Changing a nanobody against a Halorubellus branching enzyme

The target is 1,4-alpha-glucan branching enzyme from Halorubellus, possibly just one domain of it.

Target sequence: MSRTVLPSGGQGDATTNHEAIRRWAAARDATPARAGPNAEGVLRFTFPDTDRFAAITWSEFFATFERERLAFVYEPTDDASRFYKFVDRDAV

Starting nanobody, numbered sequentially along the chain rather than by an antibody scheme: EVQLVESGGGLVQAGGSLRLSCAASGRPFSKYYMGWFRQAPGKERTFVARISGSGDSTYYADSVKGRFTISRDNAKNTVYLQMNSLKPEDTAIYYCAATLSYDFDDGDPYWGQGTQVTVSS

All structures and binding outcomes here are computed, and none has been checked by experiment.

1. Suppose the nanobody carried Y59F/Y102N/D103F. Would it be predicted to bind more poorly? Yes, far more poorly, and the starting design remains the running best. In that design, Y59 in CDR2 rests on target E40 and G41. In CDR3, Y102 lies against target V42, L43, L70 and F86, while D103 forms a salt bridge with target R44. The variant has no reliable placement on the target. Trading a large ring for a small polar amide on a hydrophobic patch is a plausible cause, but the three changes cannot be separated.

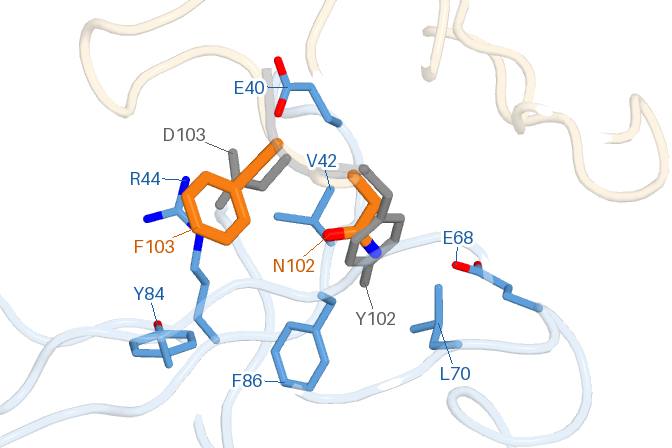
Y102N and D103F near target V42, R44, L70 and F86, with old side chains gray, new ones orange and target residues blue. Throughout, dashed lines are the polar contacts of just the one model drawn; the text goes by what most predictions agree on, which may be fewer bonds.

2. Does R50I give better predicted affinity than the running best has? No, much poorer. R50, in CDR2, donates a hydrogen bond to the backbone of target E40 and pairs with the charge of target E68. Isoleucine can do neither, which probably explains why no dependable complex emerges.

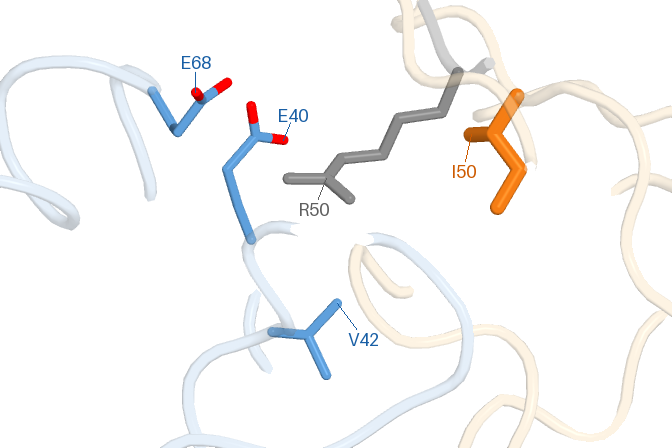
R50I beside target E40, V42 and E68.

3. Before S101V/D105T/D106Q goes on an order sheet, is it expected to hurt binding? No, it is predicted to help greatly, and this becomes the running best. All three changes are in CDR3. Serine 101 only grazes the target, whereas valine settles against target P7 and K85. T105 replaces a salt bridge to target R44 with a hydrogen bond and removes a negative charge from beside target E40. Q106 gives up a backbone hydrogen bond to target K85. Elsewhere, the binder's Y102 gains contact with target E68, though R50 loses its salt bridge there. Better packing and less repulsion may both contribute.

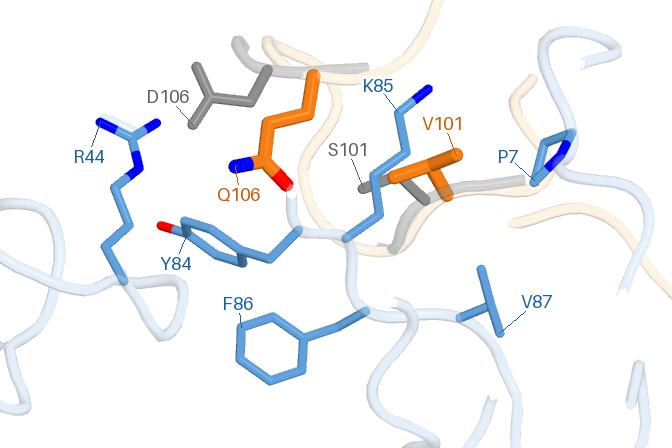
S101V and D106Q with target P7, Y84, K85, F86 and V87.

4. What is the predicted verdict on R50F? Strongly unfavorable, with no trustworthy binding arrangement. In the running best, R50 still hydrogen-bonds to the backbone of target E40, and a phenyl ring cannot. Since both an aliphatic and an aromatic replacement fail, the site seems to need arginine's long polar reach.

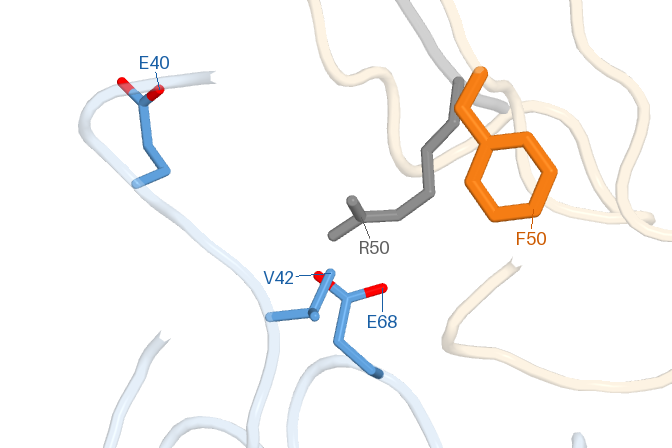
R50F beside target E40, V42 and E68.

5. With L100G/Y102G/D103N in place, would the modelled binding weaken? Yes, severely. The two glycines strip CDR3 of the leucine touching target P7 and the tyrosine covering the hydrophobic patch, while asparagine cannot keep D103's salt bridge to target R44. Glycine may also loosen the loop. The variant finds no convincing position, and the blame cannot be divided.

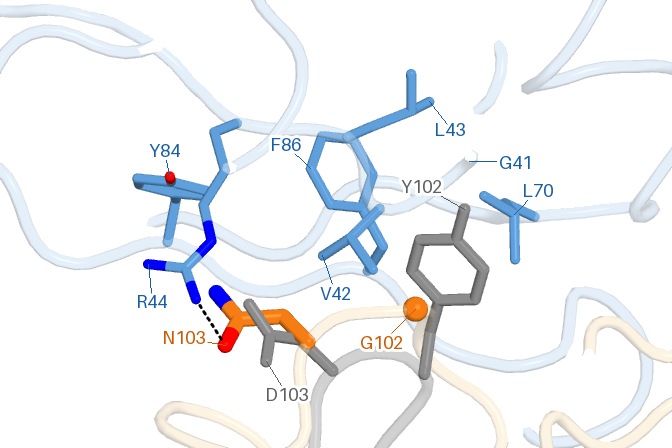
Y102G and D103N near target V42, L43, R44, L70 and F86.

6. Does Y102I/F104W/T105I improve on the running best's predicted affinity? No, it falls far short, and the docking is too uncertain to show new contacts. These CDR3 changes remove the Y102 ring, enlarge the F104 ring that leans on target E40, and delete the T105 hydroxyl's bond to target R44. Any of these could spoil the fit.

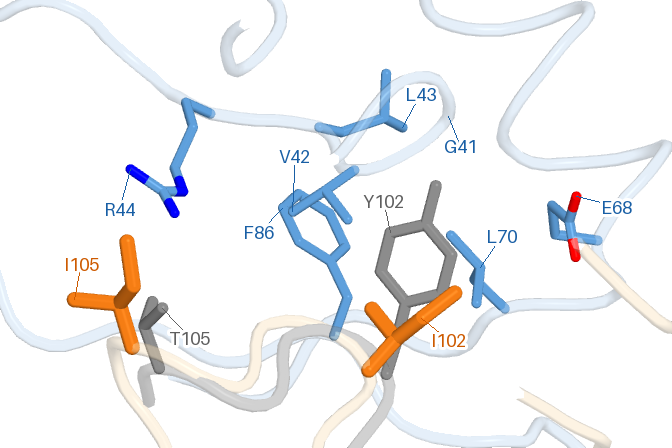
Y102I and T105I near target V42, R44, E68, L70 and F86.

7. Would ordering S57Y/Y59S/Y102H mean a loss of predicted binding? Yes, a large one. In CDR2, Y57 keeps serine's hydrogen bond to target E68 and adds packing, but S59 loses most of the old ring's contact with target E40 and G41. H102 still reaches target V42, L70 and F86 and adds hydrogen bonds, yet no longer lies against L43 or E68. The binder's R50 also loses its bond to target E40. The new polar contacts apparently do not make up for these losses.

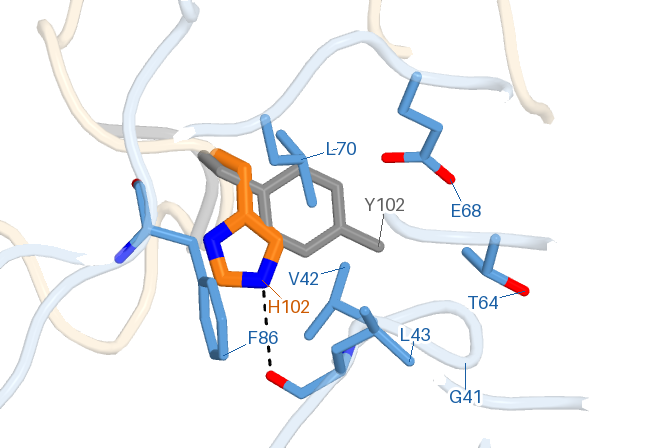
Y102H among target V42, L43, E68, L70 and F86.

8. How does V101L fare in the prediction? Unfavorably, with weaker binding. Valine at this CDR3 position touches both target P7 and K85, while leucine keeps only K85. A compact side chain that branches close to the backbone seems to fit better than a longer one.

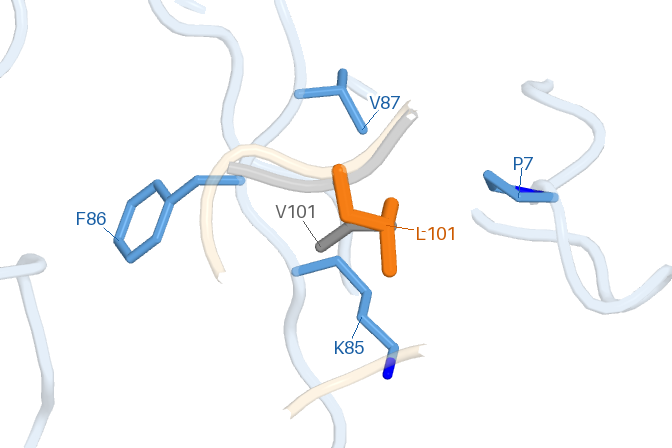
V101L with target P7, K85, F86 and V87.

9. Suppose L100W/F104Y/Q106V were present. Would this be a poorer binder in the model? Yes, much poorer, with no secure placement. In CDR3, tryptophan adds bulk where L100 meets target P7, tyrosine adds a hydroxyl to the ring beside target E40, and valine replaces a glutamine that only brushes the target. Crowding is possible, but the contacts do not establish a cause.

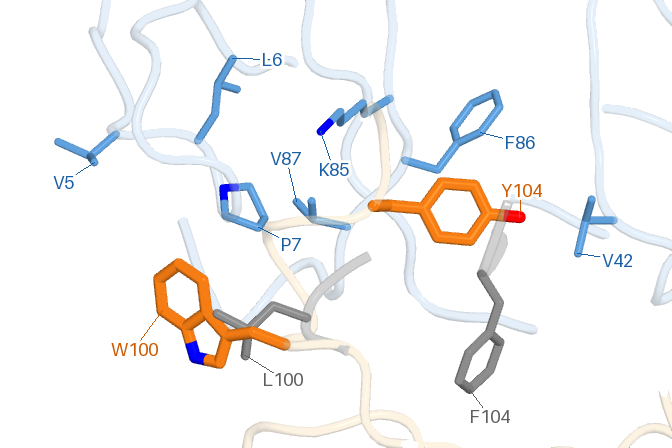
L100W and F104Y, with the variant laid onto the earlier design's pose, near target P7, V42, K85 and F86.

10. Does Y102L raise predicted affinity above the running best's? No, it lowers it sharply. Leucine keeps the backbone-to-backbone hydrogen bond with target F86 and still touches V42, L70 and F86, but it misses L43 and E68. The binder's S57 also loses its bond to target E68, although R50 regains its salt bridge there. This lone change suggests that hydrophobicity is not enough, and that tyrosine's breadth and reach matter.

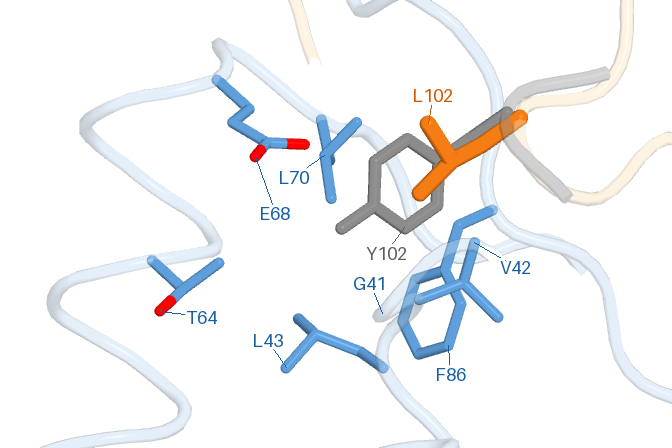
Y102L among target V42, L43, E68, L70 and F86.

11. Before S52R/T105D/Q106D is ordered, should we expect binding to suffer? No, the prediction is essentially neutral, and the running best stays. S52 in CDR2 has no lasting contact, whereas arginine forms salt bridges with target D88 and D90 while sitting near the positive R69. D105 pairs with target R44 but approaches the negative E40, and D106 pairs with target K85. The added attractions and repulsions may roughly cancel.

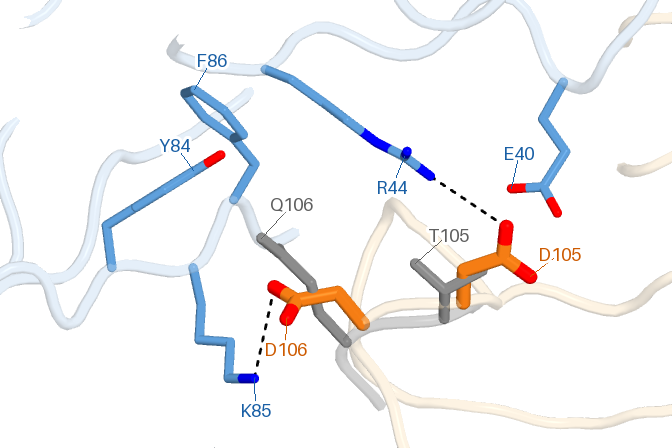
T105D and Q106D with target E40, R44, Y84 and K85.

12. What is the computed verdict on Y33W? Very unfavorable. Y33, in CDR1, sits against target D88, and with tryptophan no credible complex forms. The larger double ring may not fit the space, though there are no new contacts to confirm this.

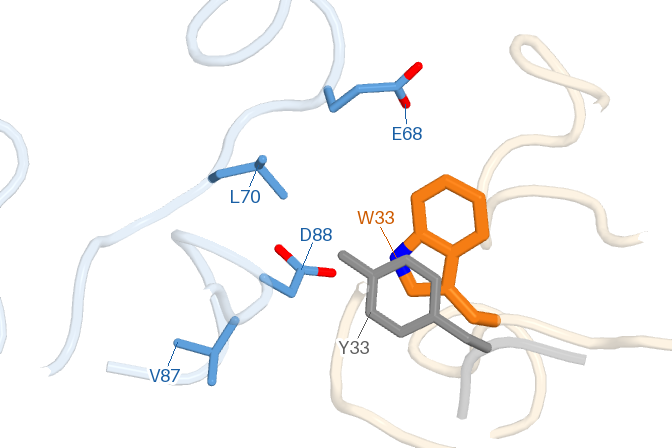
Y33W near target E68, L70, V87 and D88.

13. If T105D were made alone, would predicted binding be poorer? Yes, poorer. Aspartate turns threonine's hydrogen bond to target R44 into a salt bridge, and the binder's R50 pairs with target E68 again. However, it also puts a negative charge next to target E40, which seems to cost more than the bridges return. This suggests that D105T supplies part of the gain in design 3.

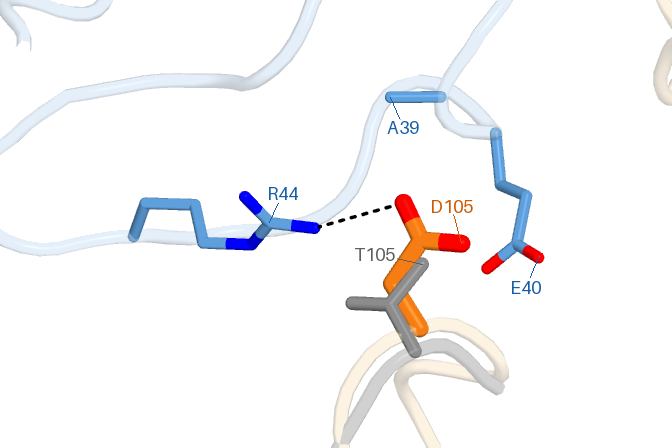
T105D with target A39, E40 and R44.

14. Does S52N offer better predicted affinity than the running best? Yes, better, and it is carried forward. Serine at this CDR2 position makes no sustained contact, and asparagine only skims target E68. So light a touch does not explain the gain.

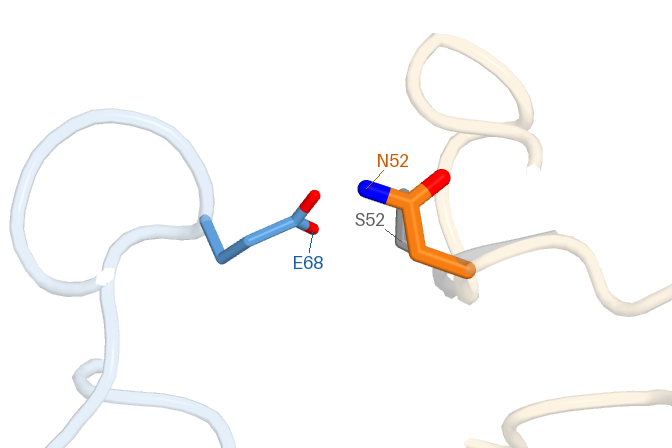
S52N beside target E68.

15. Is S57L/T99S/D103I expected to harm binding if we order it? No, it is predicted to help, and it becomes the running best. L57 exchanges a hydrogen bond to target E68 for packing along E68 and R69, and neighboring D56 in CDR2 gains a salt bridge to target R69. I103 gives up the bridge to target R44, but removes a charge near E40 and nestles against V42 and F86. The binder's T105 shifts its hydrogen bonding from target R44 to E40. Position 99 has no steady contact either way. Hydrophobic packing and reduced repulsion are likely contributors, though no change is tested alone.

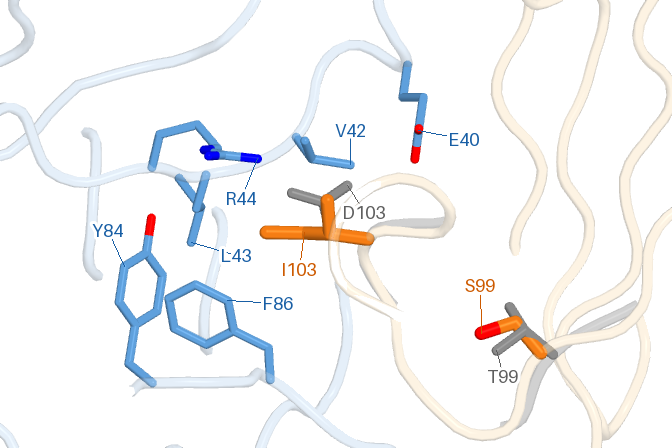
D103I and T99S, with target E40, V42, R44 and F86.

16. What does the model make of N52Y? It predicts much weaker binding. Asparagine now just grazes target R69, while tyrosine presses on target D88 and hydrogen-bonds to it. Despite some gains elsewhere, the binder loses Y33's packing on target D88, D56's bridge to R69 and L57's contact with E68. The ring seems to win its place by displacing useful neighbors.

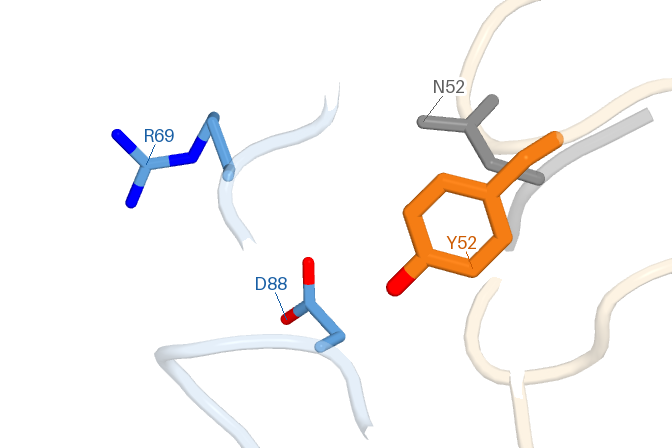
N52Y with target R69 and D88.

17. Suppose the binder had Y33P/Y102R/F104L. Would its predicted binding be worse? Yes, far worse, with no reliable complex. Proline removes Y33's packing and hydrogen bond at target D88, arginine brings a charge to the hydrophobic patch under Y102, and leucine removes the ring beside target E40. Each is a plausible liability.

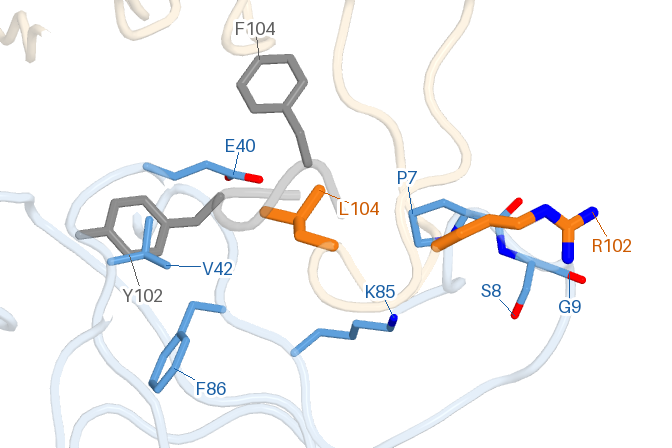
Y102R and F104L, with the variant laid onto the earlier design's pose, near target E40, V42, K85 and F86.

18. Does Y33D/D56H/L100F beat the running best in predicted affinity? No, it is much weaker, and its placement is uncertain. Aspartate would put a negative charge where Y33 meets target D88, histidine removes the acid paired with target R69, and phenylalanine enlarges the side chain at target P7. Repulsion, a lost bridge and crowding could all be involved.

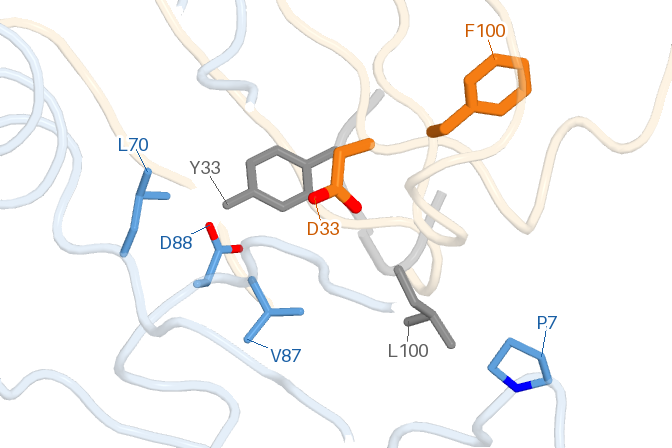
Y33D and L100F near target P7, L70, V87 and D88.

19. Before D56G/L57R/Q106D is ordered, does the prediction say it hurts binding? Yes, badly. Glycine loses the salt bridge to target R69. R57 trades packing on target E68 and R69 for a hydrogen bond to the backbone of R67. D106 pairs with target R44 but gives up glutamine's contacts with Y84 and K85. The new polar links apparently cannot replace what is lost.

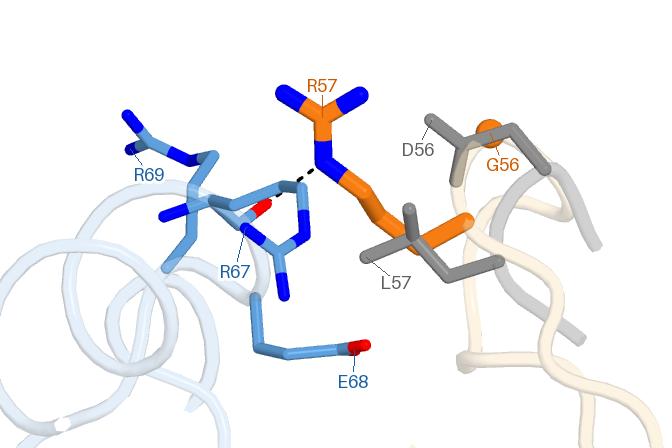
L57R and D56G with target R67, E68 and R69.

The best design overall is design 15, which carries S52N/S57L/T99S/S101V/D103I/D105T/D106Q. It has a confidently modelled interface and is predicted to bind far better than the starting nanobody.

Final sequence: EVQLVESGGGLVQAGGSLRLSCAASGRPFSKYYMGWFRQAPGKERTFVARINGSGDLTYYADSVKGRFTISRDNAKNTVYLQMNSLKPEDTAIYYCAASLVYIFTQGDPYWGQGTQVTVSS

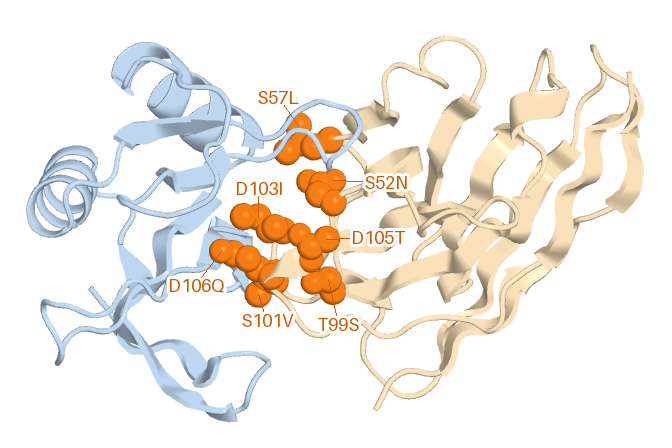
The whole final complex, with the target pale blue, the binder pale orange and side chains that differ from the start shown as orange spheres.

What does this target want from a binder? The predictions favor a CDR3 that covers the hydrophobic patch of target V42, L70 and F86, with tyrosine at 102 and its backbone paired to F86. They favor a compact valine at 101 against target K85. Isoleucine at 103 suits the patch too, while L100 on target P7, F104 on E40 and Q106 on Y84 complete the loop, although these four are tested only in combinations.

Around target E40, the predictions favor the binder's R50 bonding to the backbone and a neutral threonine at 105, with Y59 packed alongside. Across the rest of the site, they favor Y33 on target D88 and a modest asparagine at 52, and the best design pairs D56 with target R69 and lays L57 along E68 and R69.

The changes to avoid, by these predictions, are hydrophobic replacements for R50, loss of the Y102 ring, bulkier side chains at 33 or 101, tyrosine at 52, and an acid at 105 beside target E40. An extra salt bridge or hydrogen bond is no assurance of better predicted binding when it brings like charges together or disturbs existing packing.